Nanobody variants against a Bacillota HTH araC/xylS-type domain-containing protein

Target sequence: MLGEAVYIIQNQYSENLTLDDVARQVFISPYYLSHLFREELGVTFLEYLTRIRMEEAKRLLCDRSLTILDISARVGYEDPSYFSKVFKKNTGVSPNQYRK

Starting nanobody, numbered sequentially along the chain rather than by an antibody scheme: QVQLVESGGRLVQTGGSLRLSCAASGDTSSILRIGWFRQAPGKEREFVAAIGVSDGATYYADSVAGRFTISRDNAKNTVALQMNSLKPEDTAIYYCAALVRLSSVGFGEYWGQGTQVTVSS

Backbone model:
Amino acid sequence: MLGEAVYIIQNQYSENLTLDDVARQVFISPYYLSHLFREELGVTFLEYLTRIRMEEAKRLLCDRSLTILDISARVGYEDPSYFSKVFKKNTGVSPNQYRK
Amino acid sequence: QVQLVESGGRLVQTGGSLRLSCAASGDTSSILRIGWFRQAPGKEREFVAAIGVSDGATYYADSVAGRFTISRDNAKNTVALQMNSLKPEDTAIYYCAALVRLSSVGFGEYWGQGTQVTVSS
């Protein structure tokens, strides 16, 4: 069950993905899926999704041909300013500082 | 490919009961879960209940827990939804759906045509 949800997140993190969307795709209630994330992974769905997005952002930042705008969009953020704020919160530095 | 055919939707009074049935056919060996979703007029399709093919585990939306029971007849490849204590809010088109494994890590969905349930006051 949790493995199916994790698979969906790993393949759809770049989209506007919600807890309800994932729960629907694995045929369970959003309440039960939320419970699974807290009990088995110790994090919320949003925290897990953010982790996946930040891991990919770090990888993409190694490619200097990609702008911060490009990377933001590829990892699922419409607003690059918001992306930079989330990235700094999760890594301690801005995306531009990270790629130095 | 999986085909799903729902039956049993009709008009019932508030407080009444109704049993929906879903017959699965075709390549059913790859089915992980079979369940029911519903869509009321002007609303998004929502999860109702599901049952796991291999483990028999059942899952219910909070809005139907305690009133609806999902069950499976392995011999006939059918899934039933027993709906008790029906309310006007249960009025919707009910869809049978199957979650299937397509590859070692991939999966897909098959959907029936839907059956109308109407609960009158």
């Amino acid at each position: 069950m949790l493995g199916e949800a994790v698979y969906i997140i790993q393949n759809q993190y770049s989209e506007n993905l919600t807890l309800d969307d994932v729960a629907r795709q694995v045929f369970i209630s959003p309440y039960y899926l939320s419970h699974l994330f807290r009990e088995e992974l110790g994090v919320t769905f949003l925290e897990y999704l953010t982790r996946i997005r930040m891991e990919e952002a770090k990888r993409l930042l190694c490619d200097r041909s990609l702008t911060i705008l490009d990377i933001s969009a590829r990892v699922g953020y419409e607003d690059p300013s918001y992306f930079s704020k989330v990235f700094k919160k999760n890594t301690g530095v801005s995306p531009n500082q990270y790629r130095k | 490919q999986v085909q799903l055919v729902e039956s049993g939707g009709r008009l019932v009074q508030t407080g009444g009961s109704l049993r929906l049935s879903c017959a699965a056919s075709g390549d059913t060996s790859s089915i992980l879960r079979i369940g029911w979703f519903r869509q009321a007029p002007g609303k998004e399709r929502e999860f109702v209940a599901a049952i796991g093919v291999s483990d028999g585990a059942t899952y219910y939306a909070d809005s139907v827990a305690g009133r609806f029971t999902i069950s499976r007849d392995n011999a006939k490849n059918t899934v039933a939804l027993q709906m008790n204590s029906l309310k006007p809010e249960d009025t919707a088109i009910y869809y049978c759906a199957a979650l299937v494994r397509l590859s070692s890590v991939g999966f897909g969905e098959y959907w029936g045509q839907g059956t109308q349930v109407t609960v009158s006051s």

All structures and binding effects here come from computation, not from measurement.

Variant 1. Binder Arg33 to Pro, in CDR1. The arginine lies against target Met1 and Phe27, forms a salt bridge with Glu4 and hydrogen-bonds to the backbone of Val26. With proline, the binder is predicted to hold the target far less firmly. The variant has no reliable modelled placement. Proline has neither the charge nor the hydrogen-bond donors to replace the arginine, which probably accounts for the loss. The starting design remains the baseline.

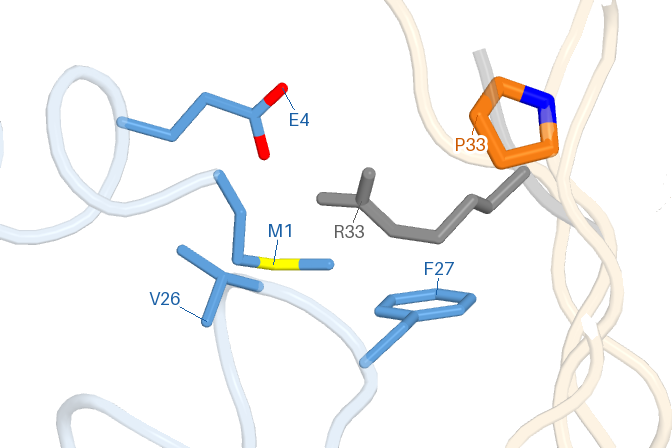
Arg33 to Pro, laid onto the baseline pose near target Met1, Glu4, Val26 and Phe27, with the old side chain gray, the new one orange and target residues blue. Here and below, any dashes link polar atoms that lie close in one sampled model; some don't hold up in repeat predictions, and the text doesn't count them.

Variant 2. Binder Leu99 to Lys, in CDR3. The leucine rests on target Val26 and Phe27, where a helix gives way to a loop. The computed result for binding is near parity with the baseline. Lysine still touches Phe27 and adds a hydrogen bond to the backbone of target Gln25, but the Val26 contact goes, as does a backbone hydrogen bond between binder Val105 and target Tyr7. These gains and losses may roughly cancel. Leu99 stays.

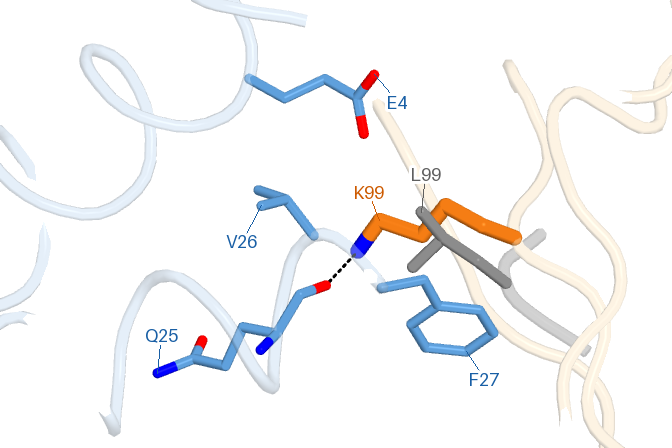
Leu99 to Lys, with target Glu4, Gln25, Val26 and Phe27.

Variant 3. Binder Tyr59 to Arg, in CDR2. The tyrosine sits against target Met1, Ile28 and Tyr32. In the modelled complex, this is an affinity-reducing change. The binder's position becomes uncertain, so no new contacts can be assigned. A flexible, charged side chain is probably a poor substitute for a ring on this largely nonpolar patch. The baseline is unchanged.

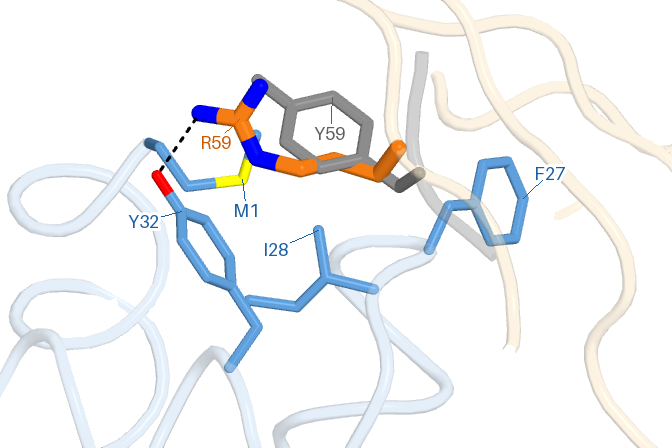
Tyr59 to Arg, with target Met1, Phe27, Ile28 and Tyr32.

Variant 4. Binder Tyr59 to Ile, at the same contact with target Met1, Ile28 and Tyr32. With isoleucine, the binder is expected to grip the target less firmly. Again no dependable binding arrangement emerges. Hydrophobicity alone seems insufficient: a short, branched side chain may lack the reach and flat face needed to span the patch. Tyr59 is retained.

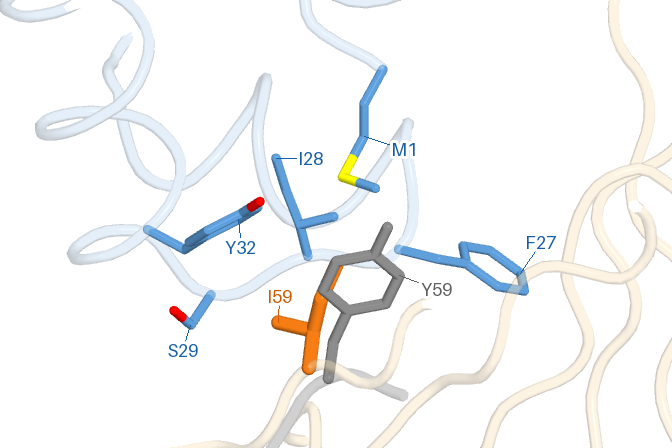
Tyr59 to Ile, with target Met1, Phe27, Ile28, Ser29 and Tyr32.

Variant 5. Binder Glu109 to His, in CDR3. The glutamate's only contact is with target Phe27. The predicted result is a gain in binding over the baseline. Histidine keeps that contact, leans against target Gln25 and hydrogen-bonds to its backbone. An imidazole ring likely suits the neighboring phenyl ring better than a carboxylate does, and it can donate a hydrogen bond, which a charged glutamate cannot. The His109 design becomes the baseline.

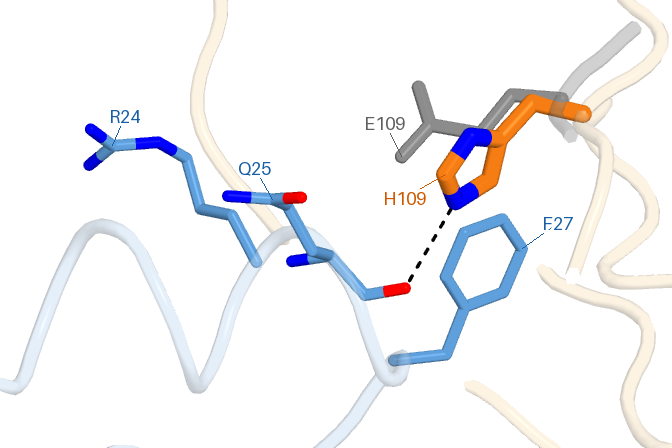
Glu109 to His, with target Arg24, Gln25 and Phe27.

Variant 6. Binder Tyr59 to Phe and Phe107 to Tyr, together. Tyr59 covers target Met1, Ile28 and Tyr32, while Phe107, in CDR3, now lies along the helical target residues Glu4 and Tyr7. The pair is computed to enhance affinity. Both new rings keep their predecessors' partners. Elsewhere, binder Arg33 gains contact with target Ile28, and binder Phe47 loses contact with target Ser29. Removing a hydroxyl may suit the nonpolar patch, and adding one may suit the more polar surroundings of Glu4, but the contacts offer no clear explanation and neither mutation can be credited alone. Both enter the baseline.

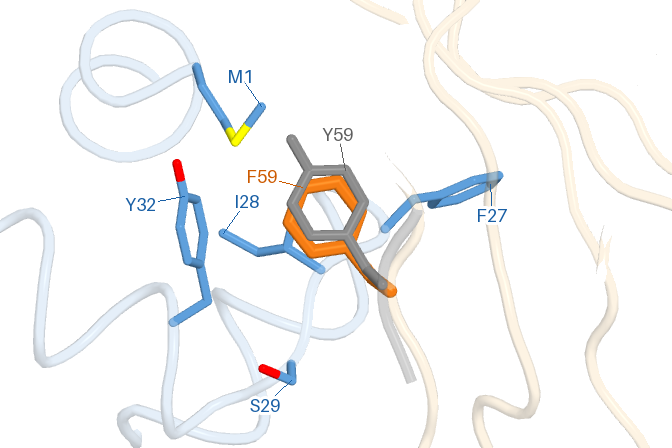
Tyr59 to Phe, with target Met1, Phe27, Ile28, Ser29 and Tyr32.

Variant 7. Binder Leu99 to Phe. The leucine still touches target Val26 and Phe27. With phenylalanine, the modelled binder holds the target more firmly. The ring keeps both contacts and extends to target Glu4 and Gln25. Where lysine traded one contact for another, the larger ring appears to fill additional space between the two target helices without giving up Val26. Phe99 is carried forward.

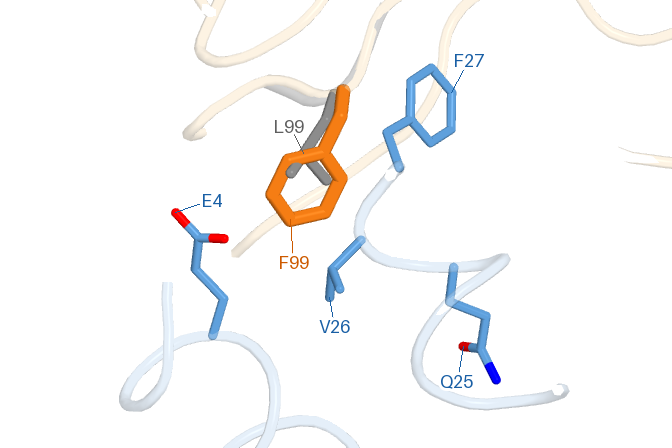
Leu99 to Phe, with target Glu4, Gln25, Val26 and Phe27.

Variant 8. Binder Arg33 to Trp. In this baseline the arginine contacts target Met1, Phe27 and Ile28, alongside its salt bridge to Glu4 and its hydrogen bond to the Val26 backbone. The computed result is a large loss of binding relative to the baseline. The binder cannot be placed on the target with confidence. Tryptophan offers ample nonpolar surface but no positive charge, and its rigid ring probably cannot reproduce the arginine's polar interactions. Arg33 stays.

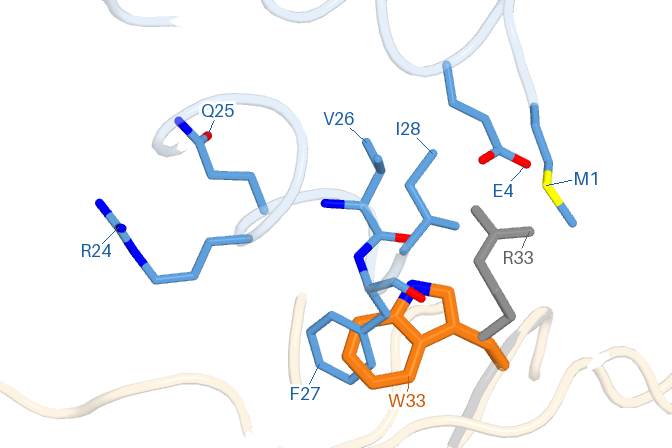
Arg33 to Trp, laid onto the baseline pose near target Met1, Glu4, Val26, Phe27 and Ile28.

Variant 9. Binder Ile31 to Thr and Val105 to Thr. Ile31, in CDR1, has no consistent target contact, and Val105, in CDR3, only grazes target Tyr7. Together the mutations are predicted to be about neutral for affinity. Thr31 likewise makes no lasting contact, while position 105 forms a backbone hydrogen bond to Tyr7. That bond does not need a threonine side chain, since the starting valine also made it. Both positions seem peripheral, and neither mutation is kept.

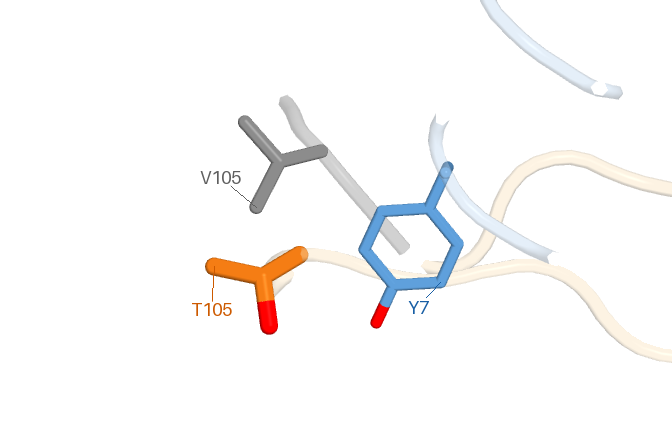
Val105 to Thr, with target Tyr7.

Variant 10. Binder Ala98 to Val and Tyr107 to Val, both in CDR3. Ala98 just brushes target Phe27, and Tyr107 rests against target Glu4 and Tyr7. With the two valines, the binder is expected to hold the target much less firmly. Val98 has only a marginal contact with Phe27. Val107 keeps Tyr7 but no longer reaches Glu4, and binder Val105 settles against Tyr7. Losing the ring at 107 is a plausible cause, although extra bulk at 98 could also disturb the loop, and the two effects are not separated. The baseline stands.

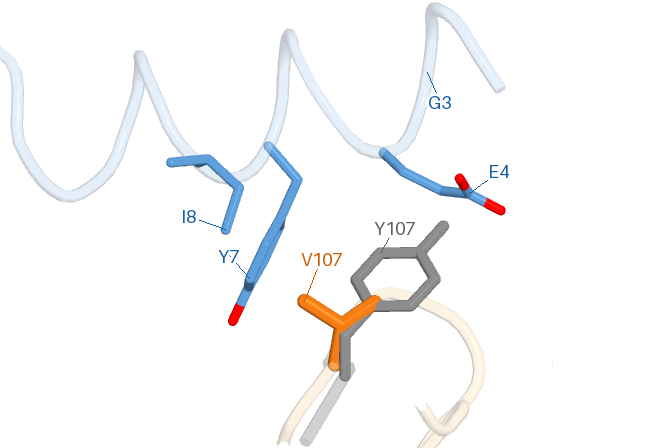
Tyr107 to Val, with target Gly3, Glu4, Tyr7 and Ile8.

Variant 11. Binder Val105 to Thr, this time alone. The valine makes only glancing contact with target Tyr7. Predicted binding comes out about level with the baseline. Threonine touches Tyr7 just as lightly, and the backbone hydrogen bond of variant 9 does not appear. Exchanging a methyl for a hydroxyl seems to matter little at this edge of the interface. Val105 remains.

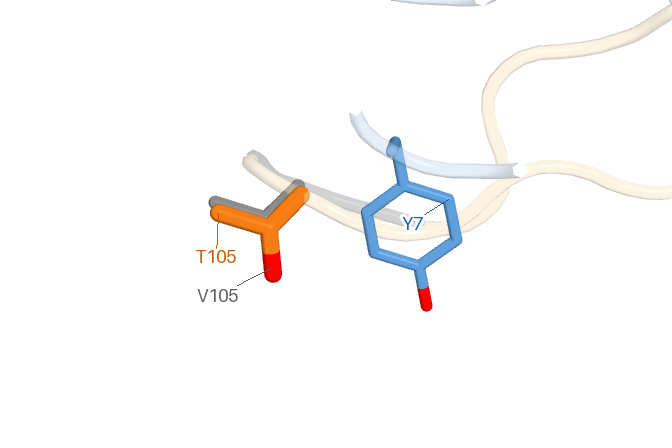
Val105 to Thr, with target Tyr7.

Variant 12. Binder Arg33 to Ile and Phe99 to Leu. Arg33 bonds to target Glu4 and the Val26 backbone while touching Met1, Phe27 and Ile28, and Phe99 lies against Glu4, Gln25, Val26 and Phe27. In the model, the combination sharply reduces affinity. No trustworthy pose is obtained. Leucine at 99 supported a defined complex in earlier designs, so removing the arginine is the likelier main cause, though reversing the Phe99 gain may contribute. Both mutations are discarded.

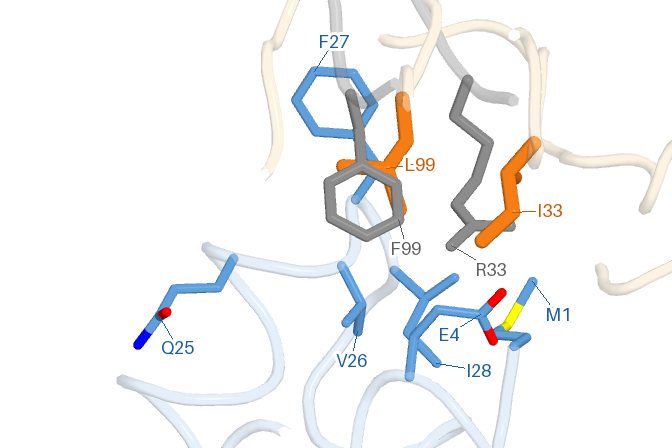
Arg33 to Ile and Phe99 to Leu, with target Met1, Glu4, Gln25, Val26, Phe27 and Ile28.

Variant 13. Binder Ala97 to Pro, at the base of CDR3. The alanine sits against target Phe27. With proline, the binder is predicted to hold the target about as firmly. Proline preserves the Phe27 contact, while binder Arg33 loses touch with target Met1. The compact ring apparently fits here but adds nothing useful. The baseline keeps Ala97.

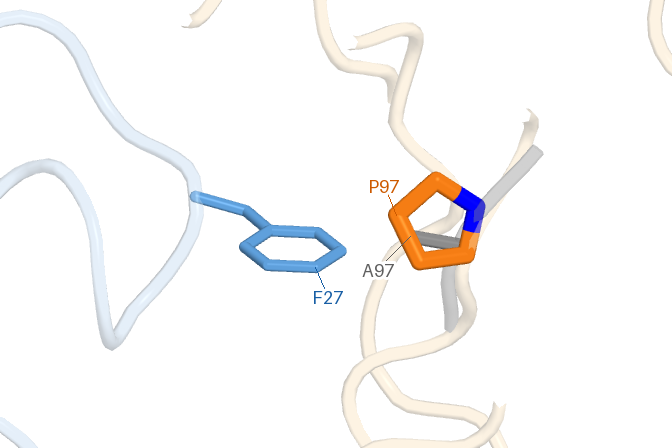
Ala97 to Pro, with target Phe27.

Variant 14. Binder Arg33 to Pro, now on the current baseline. The arginine links target Glu4 to the Val26 backbone and contacts Met1, Phe27 and Ile28. The modelled result is a steep drop in binding. As in variant 1, the complex has no well-defined arrangement. The mutations adopted since then evidently do not compensate for the arginine's interactions, and Arg33 is retained.

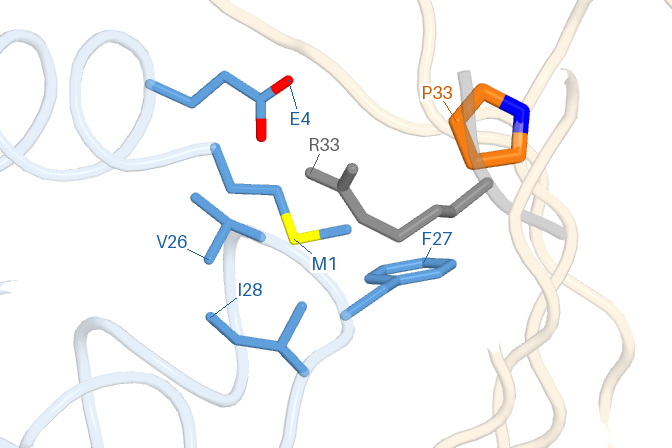
Arg33 to Pro, laid onto the baseline pose near target Met1, Glu4, Val26, Phe27 and Ile28.

Variant 15. Binder Arg33 to Met and His109 to Leu. Arg33 makes the contacts just described, and His109 touches target Gln25 and Phe27 and hydrogen-bonds to the Gln25 backbone. The pair is computed to lower affinity greatly. The binder's placement is again unresolved. Methionine mimics the arginine's long stem without its charged tip, and leucine has no side-chain hydrogen-bonding group, so polar anchoring is presumably lost at both sites. Their separate shares are unknown, and neither mutation is adopted.

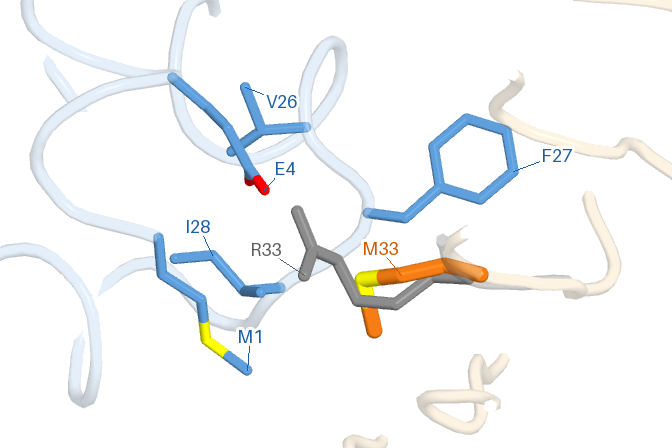
Arg33 to Met, laid onto the baseline pose near target Met1, Glu4, Val26, Phe27 and Ile28.

Variant 16. Binder Ala97 to Met. The alanine's methyl group touches target Phe27. With methionine, the predicted hold on the target is far weaker. Met97 still contacts Phe27, but binder His109 no longer does. Given that compact proline is tolerated, the long side chain probably crowds the pocket and disrupts the fit around Phe27. Ala97 stays.

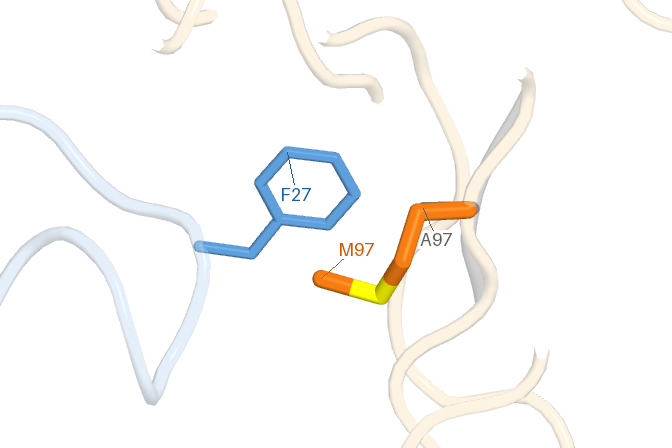
Ala97 to Met, with target Phe27.

The best design overall is variant 7, which carries Tyr59 to Phe, Leu99 to Phe, Phe107 to Tyr and Glu109 to His. It is predicted to bind far better than the starting nanobody, with moderate confidence in the modelled interface.

Final sequence: QVQLVESGGRLVQTGGSLRLSCAASGDTSSILRIGWFRQAPGKEREFVAAIGVSDGATFYADSVAGRFTISRDNAKNTVALQMNSLKPEDTAIYYCAAFVRLSSVGYGHYWGQGTQVTVSS

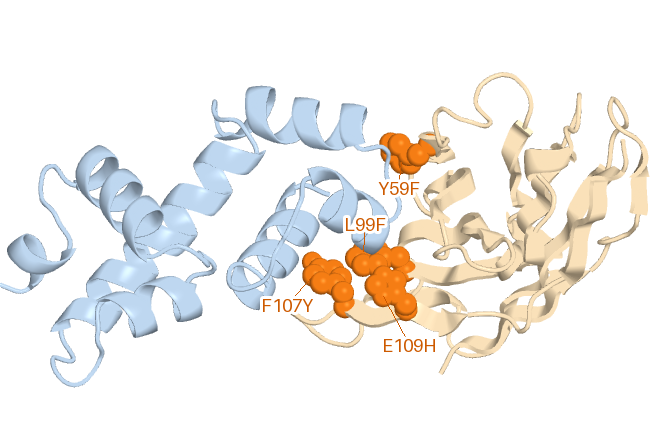
The whole final complex, with the target pale blue, the binder pale orange and the side chains that differ from the start as orange spheres.

For this target, the predictions favor a binder that encloses the loop residue Phe27. Binder Arg33, Ala50, Ala97, Phe99, His109 and the framework residues Phe37 and Phe47 all meet it, although positions 37, 47 and 50 were not varied. Arginine is favored at 33, where it pairs with target Glu4 and bonds to the Val26 backbone. Around it, the preferred side chains are rings: phenylalanine at 99 to reach target Glu4 and Gln25 through Phe27, histidine at 109 to bond to the Gln25 backbone, and an aromatic residue at 59 to cover target Met1, Ile28 and Tyr32. An aromatic residue at 107, against target Glu4 and Tyr7, also appears useful, though that evidence comes from paired mutations. Position 97 should stay compact, while 31 and 105 tolerate threonine. The predictions argue against uncharged replacements for Arg33, arginine or isoleucine at 59, a long side chain at 97, and valines at 98 and 107 together.